Client: The target is a bacterial dUTP diphosphatase: MKTRGFEVVSMYGTAGIYLPERKTGASTGYDFAAAESVEIAPGEGALVPTGVKAYMQPDEVLLIYIRSSTALKKHLMLLNSVGVIDADYYGNAENEGHIYIPLYNYGKKPVCIAVGERIAQGIFTHYLTVDGDTAGRGGKRTGGFGSTGNL

The starting nanobody is: EVQLVESGGGVVQPGGSLRLSCAASGFTLSDYLMYWYRQAAGIERELIASIINSGTTNYVDSVKGRFTISRDNSENTMYLQMNSLRAEDTGLYYCARAEFDYDIMRPTIDYWGQGTLVTVSS

Predicted structure:
Amino acid sequence: MKTRGFEVVSMYGTAGIYLPERKTGASTGYDFAAAESVEIAPGEGALVPTGVKAYMQPDEVLLIYIRSSTALKKHLMLLNSVGVIDADYYGNAENEGHIYIPLYNYGKKPVCIAVGERIAQGIFTHYLTVDGDTAGRGGKRTGGFGSTGNL
Amino acid sequence: EVQLVESGGGVVQPGGSLRLSCAASGFTLSDYLMYWYRQAAGIERELIASIINSGTTNYVDSVKGRFTISRDNSENTMYLQMNSLRAEDTGLYYCARAEFDYDIMRPTIDYWGQGTLVTVSS
Repeated sequence: MKTRGFEVVSMYGTAGIYLPERKTGASTGYDFAAAESVEIAPGEGALVPTGVKAYMQPDEVLLIYIRSSTALKKHLMLLNSVGVIDADYYGNAENEGHIYIPLYNYGKKPVCIAVGERIAQGIFTHYLTVDGDTAGRGGKRTGGFGSTGNL
Repeated sequence: EVQLVESGGGVVQPGGSLRLSCAASGFTLSDYLMYWYRQAAGIERELIASIINSGTTNYVDSVKGRFTISRDNSENTMYLQMNSLRAEDTGLYYCARAEFDYDIMRPTIDYWGQGTLVTVSS
């Protein structure tokens, strides 16, 4: 029975992909490694492939954070501050749920990330819903105006 | 208007080579995630190769070492070099554009090409 974990996506089925691990028994985050070598020019962003997908319970979320060493020593930050990985991403039709890390180089020099280099950390947690939660992202009422589209 | 036009398909013998092109218009190709999919008769489309904004490429195992995705930003065109072709590579080849959605941390395909037919036969 699968509760929570990481798997390698099929596009990397034979590559030496590092599944995320906690650094110590006391640390909370699972360290994500780069699946490919990436160079990021100053003031630019890049999507760093990890080669992994994550499964979890429907009431859980995987939150992706920058590692402090990556932020301070390599002058990298997450473009979106915190990556929110929903449970329904796992096994999606488009790319199997492949997790990318969106990094931004706030430094003045190019940054090289090596294959296997740890660049981010993830924490699984429960999330809560409000009263009357509809949980419908794509569902919208088609109203009395005959337009095709929006509210 | 965003358009993706594939070309370069044709009939080739096993072991042969073809180069597919995906000409993009209405957008700058290097600003997006770009994919190649293929579809054999009676089967769902399968992702076979990708190139992301930074130029990082990825391939499914069945084509790794034989196919190479690339792009020429001056021509706004993506390519798929296919070497050592096999009968199971026969199918319609599509290019697709995706934008990374930072709110949900995933690529979302918003445009498809029309497809170009590759036939590998003796």

Consultant: All the structures and binding outcomes here are computed predictions, with no experimental measurement behind them.

Client: Numbering each chain sequentially, what does Tyr102Phe do in the binder's CDR3?

Consultant: It is predicted to be deleterious. Like tyrosine, phenylalanine rests against target Leu79, Asn80 and Pro102 and hydrogen-bonds to Asn80 through its backbone. Elsewhere, binder Asn58 gains a hydrogen bond to target Glu36, while binder Ile52 loses touch with target Tyr100. The local contacts don't explain why the hydroxyl matters.

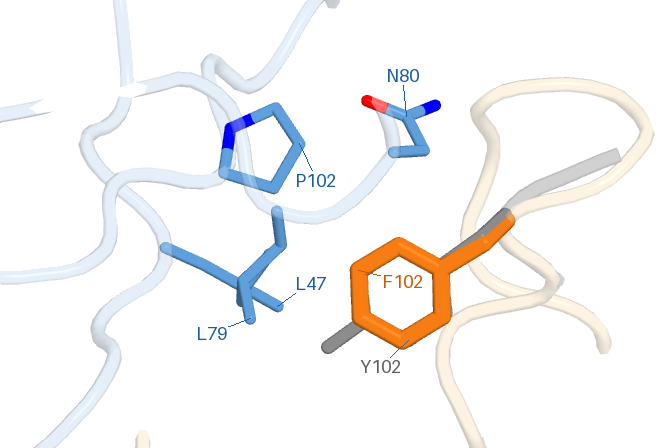
Tyr102Phe, with the old side chain in gray, the new one in orange, and target Leu47, Leu79, Asn80 and Pro102 in blue. In every panel, a dashed line is a polar contact in that particular model; some don't hold up in repeat predictions, and the text doesn't count them.

Client: What about Tyr102Gly at the same position?

Consultant: This candidate is predicted to be strongly deleterious, and it cannot be placed reliably on the target. Glycine removes the ring that covers target Leu79, Asn80 and Pro102, and it probably loosens the loop as well.

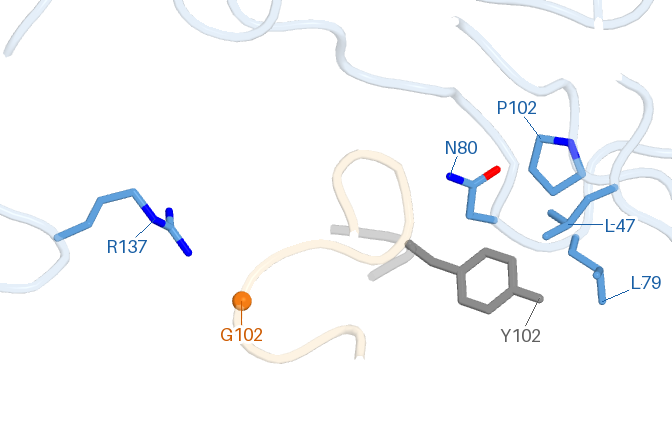
Tyr102Gly laid onto the parent's pose, with target Leu47, Leu79, Asn80, Pro102 and Arg137.

Client: How does Thr108Arg fare, further along CDR3?

Consultant: The prediction is neutral. Threonine only grazes target Glu94, and arginine does the same, forming no salt bridge despite its complementary charge. Binder Pro107 picks up a contact with target Asn95 to no evident advantage, so the starting design remains the parent.

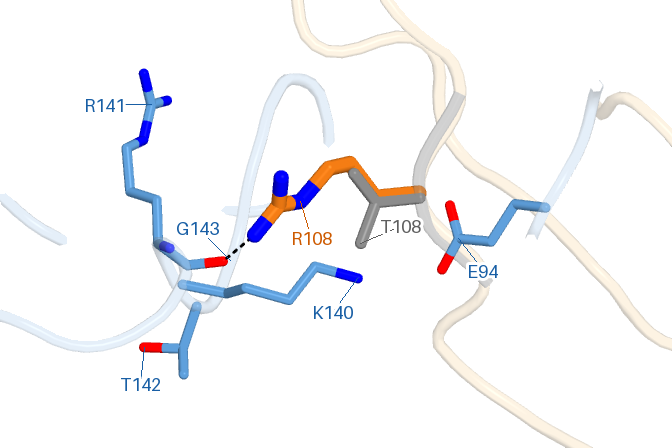
Thr108Arg beside target Glu94 and the stretch from Lys140 to Gly143.

Client: And Thr57Asn, in CDR2?

Consultant: That is also predicted to be neutral, and it is not kept. Threonine brushes target Glu36, whereas asparagine has no lasting contact, which suggests that this light touch contributes little.

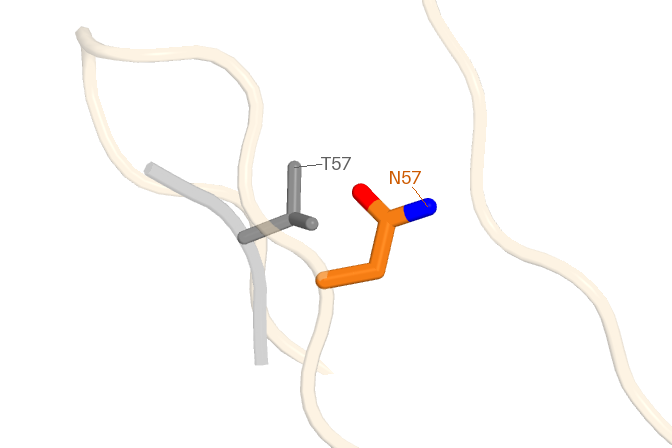
Thr57Asn, with no target residue close enough to be drawn.

Client: What happens with Ser54Arg in the same loop?

Consultant: It is predicted to be beneficial. Serine has no stable partner, but the long, positively charged arginine reaches Glu44 on a target strand and forms a salt bridge. Next door, binder Asn53 settles against target Ala46 and Leu47 and hydrogen-bonds to the Leu47 backbone. The charge pair plausibly steadies this part of CDR2 against the strand. This candidate becomes the parent.

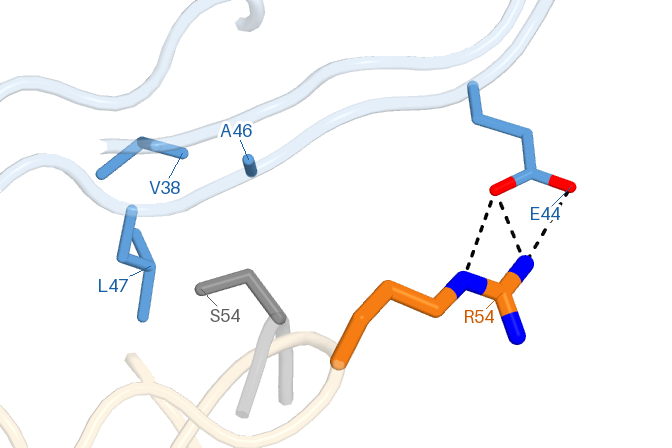
Ser54Arg with target Val38, Glu44, Ala46 and Leu47.

Client: Back in CDR3, what is the effect of Phe100Pro?

Consultant: A strongly deleterious one is predicted, with no dependable bound arrangement. In the parent, the phenylalanine ring lies on a largely hydrophobic patch formed by target Leu47, Tyr100 and Pro102. Proline probably cannot cover that surface, and its constrained backbone may also distort the loop.

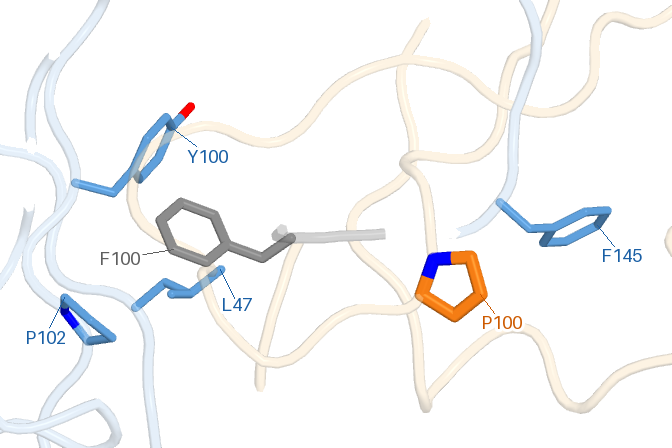
Phe100Pro superimposed on the parent's pose, with target Leu47, Tyr100 and Pro102.

Client: How does Thr57Lys in CDR2 compare with the parent?

Consultant: It is predicted to be neutral, so threonine stays. Lysine, like threonine, merely skims target Glu36. An acidic residue nearby evidently doesn't guarantee a salt bridge, which also needs suitable distance and direction.

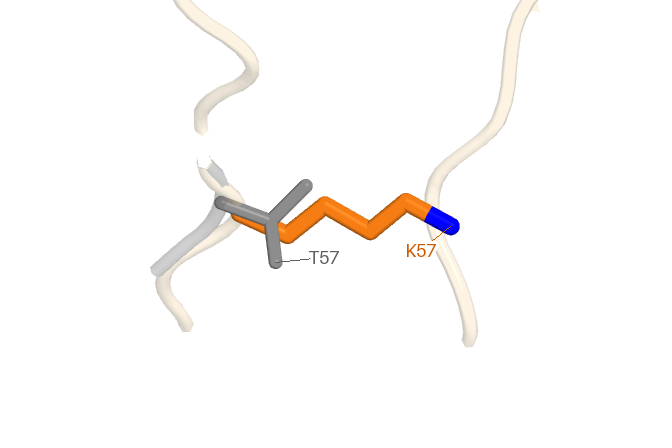
Thr57Lys, with no target residue near enough to show.

Client: What about Met105Leu, in CDR3?

Consultant: That substitution is predicted to be strongly deleterious, leaving the binder's placement uncertain. Methionine nestles among target Ile64, Gly83, Val84, Ile85 and Pro102, all on strands. Leucine is also hydrophobic, but it is shorter and branched, so the site seems to need methionine's reach and flexibility.

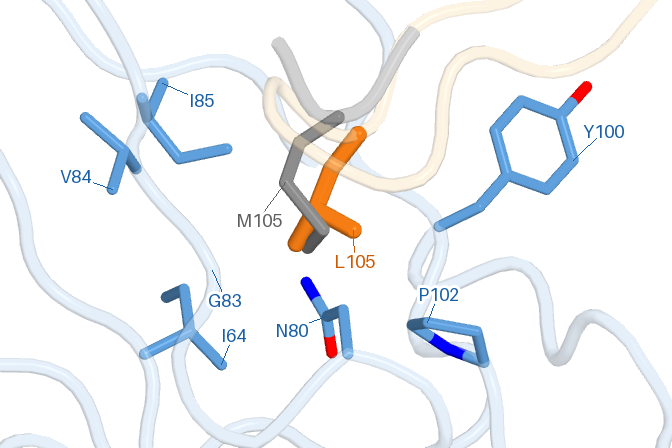
Met105Leu among target Ile64, Gly83, Val84, Ile85 and Pro102.

Client: And Thr108Phe in that loop?

Consultant: It too is predicted to be strongly deleterious. Threonine makes no persistent contact in this parent, while phenylalanine leans on target Gly143 and Gly144. Meanwhile binder Leu33 and Asn53 both lose their packing against target Leu47, with Leu33 turning to target Tyr100. Since arginine is tolerated here in the starting design, size alone is an unlikely cause. The rigid ring may gain its contacts by nudging the binder away from better ones.

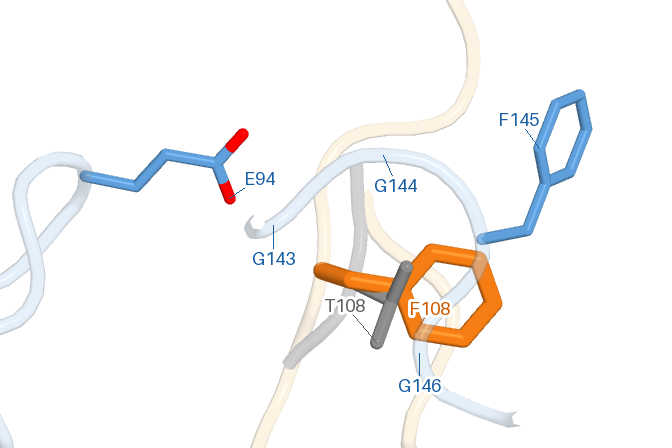
Thr108Phe with target Glu94, Gly143, Gly144, Phe145 and Gly146.

Client: What does Arg106Tyr do, also in CDR3?

Consultant: The prediction is strongly deleterious, and no convincing complex emerges. Arginine forms a salt bridge with target Asp88 and lies against Tyr89, both in a helix. Uncharged tyrosine cannot replace that ion pair, which is the likely problem.

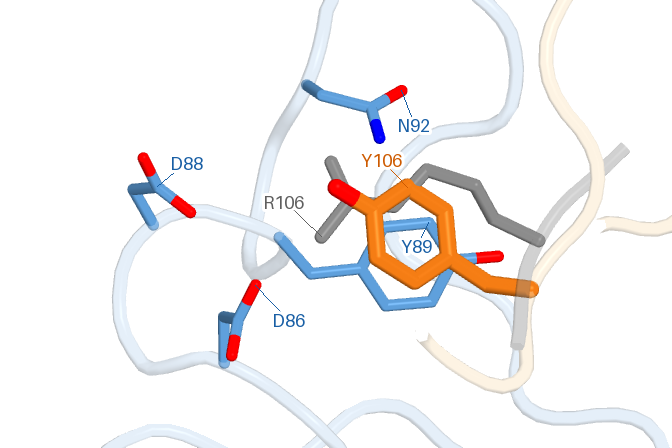
Arg106Tyr with target Asp86, Asp88, Tyr89 and Asn92.

Client: How does Arg54Gly turn out in CDR2?

Consultant: It is predicted to be deleterious. The salt bridge to target Glu44 disappears, and glycine makes no contact in its place. Binder Asn53 loses both target Ala46 and its hydrogen bond to the target Leu47 backbone, and binder Ile52 parts from target Tyr100. This supports the idea that Arg54 holds its neighbours in place, and the parent keeps it.

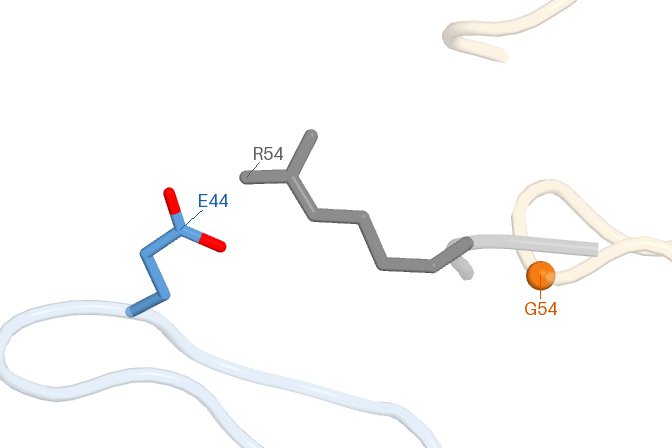
Arg54Gly shown with target Glu44.

Client: What about Phe100Tyr in CDR3?

Consultant: This one is predicted to be deleterious as well. The new ring still meets target Leu47, Tyr100 and Pro102, and it adds a hydrogen bond to the backbone of target Tyr100, so the contacts alone don't account for the result. Possibly, taking the hydroxyl out of water costs more than that bond repays.

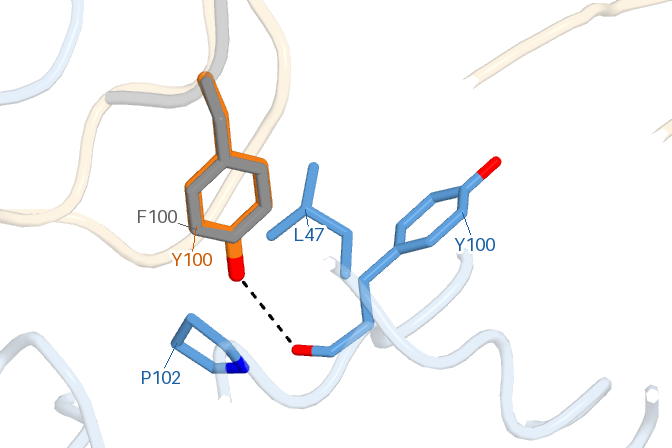
The binder's Phe100Tyr beside the target's Leu47, Tyr100 and Pro102.

Client: And Asn58Leu, in CDR2?

Consultant: The substitution is predicted to be beneficial. Asparagine sits against target Met11 and Tyr12. Leucine keeps Met11, gives up Tyr12, and reaches target Glu36, Pro49 and Tyr100. The two side chains are similar in size, so the gain probably comes from matching a nonpolar group to a mostly nonpolar surface. This candidate, carrying Arg54 and Leu58, is now the parent.

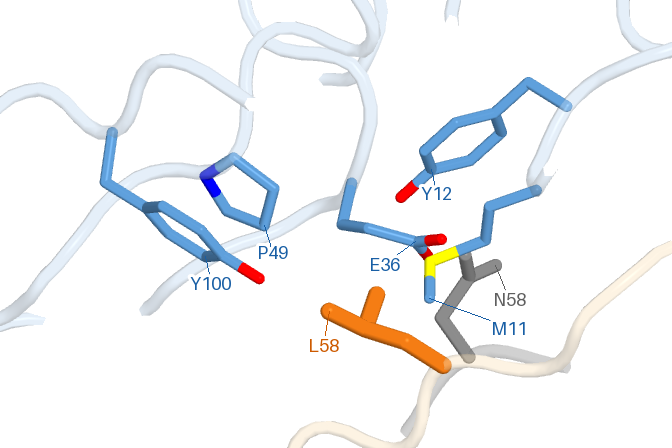
Asn58Leu with target Met11, Tyr12, Glu36, Pro49 and Tyr100.

Client: How does Ile52Tyr fare in the same loop?

Consultant: A deleterious effect is predicted. Isoleucine touches target Tyr100, and tyrosine extends that contact to target Leu47. Binder Met105 also gains target Ile64, but binder Asn53 no longer packs against target Leu47. The larger ring may be crowding its neighbour off a surface the loop already uses.

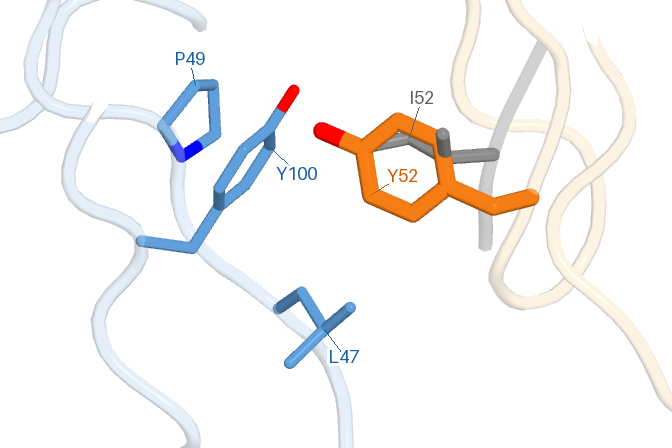
Ile52Tyr with target Leu47, Pro49 and Tyr100.

Client: What does Arg106Tyr do in CDR3 when the parent carries Leu58?

Consultant: Again it is predicted to be strongly deleterious. Here tyrosine stays against target Tyr89 and hydrogen-bonds to the backbone of target Asp86, but the salt bridge to Asp88 is gone. Binder Ile52 and Leu58 both lose target Tyr100, and packing against target Asn80 passes from binder Tyr102 to Met105. The charge pair appears to help seat both loops.

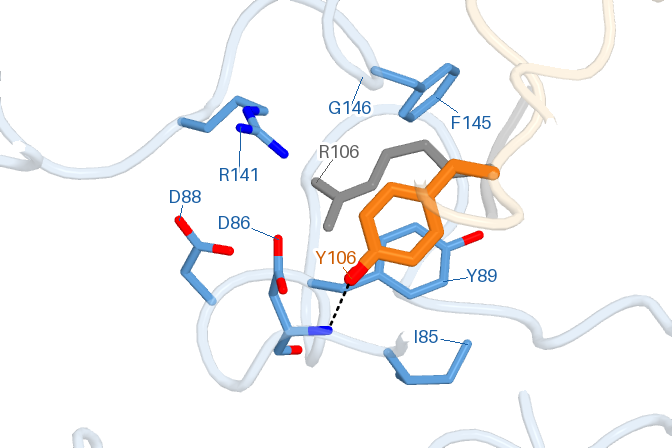
Arg106Tyr with target Ile85, Asp86, Asp88, Tyr89, Arg141 and Phe145.

Client: And Phe100Leu in that loop?

Consultant: It is predicted to be strongly deleterious, with no trustworthy placement on the target. Leucine keeps the hydrophobic character but lacks the broad, flat face that phenylalanine presents to target Leu47, Tyr100 and Pro102. Together with the proline and tyrosine candidates, this points to a need for an aromatic ring without a polar tip.

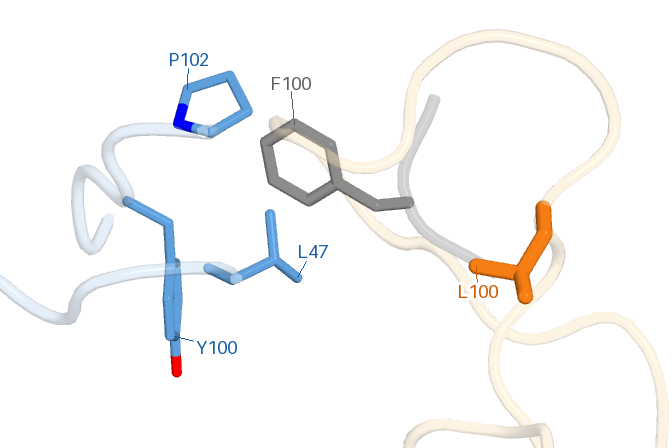
Phe100Leu overlaid on the parent's pose, with target Leu47, Tyr100 and Pro102.

Client: Which candidate ranks highest overall?

Consultant: The one combining Ser54Arg and Asn58Leu. Together they are predicted to be strongly beneficial relative to the start, and the interface is modelled with confidence.

Its sequence is: EVQLVESGGGVVQPGGSLRLSCAASGFTLSDYLMYWYRQAAGIERELIASIINRGTTLYVDSVKGRFTISRDNSENTMYLQMNSLRAEDTGLYYCARAEFDYDIMRPTIDYWGQGTLVTVSS

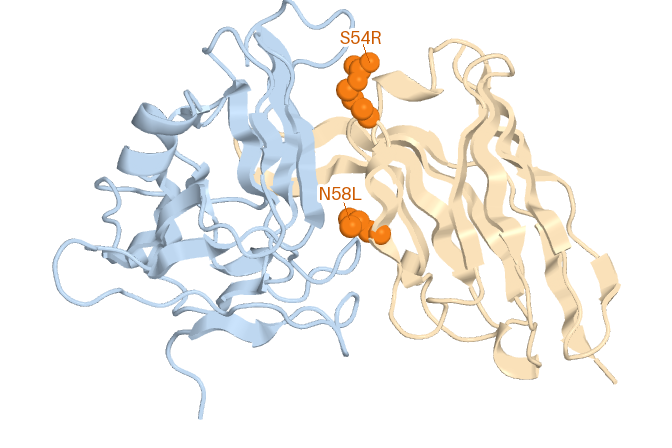
The whole final complex, with the target in pale blue, the binder in pale orange, and the side chains from Ser54Arg and Asn58Leu as orange spheres.

Client: So what does this target want from a binder?

Consultant: The predictions favor a CDR3 with closely matched side chains. Binder Phe100 supplies a plain aromatic ring for target Leu47, Tyr100 and Pro102, and binder Tyr102 covers target Leu79, Asn80 and Pro102. The binder's slender Met105 fits along target Gly83 to Ile85, and its Arg106 provides a positive charge for target Asp88.

In CDR2, they favor a long, positive side chain at 54 for target Glu44, an aliphatic one at 58 for the surface around target Met11 and Pro49, and isoleucine over the bulkier tyrosine at 52. Position 57 seems indifferent among the polar residues tried. The modelled framework takes part too, though no candidate tests it: binder Tyr37 hydrogen-bonds to the backbone of target Glu94, and binder Leu47 and Val60 meet target Met11.

The predictions disfavor removing either salt bridge, stripping the rings from binder positions 100 and 102, or placing phenylalanine at 108. Even conservative substitutions at 100, 102 and 105 are predicted to be deleterious, and a new contact seems to be worth little when it unsettles those already in place.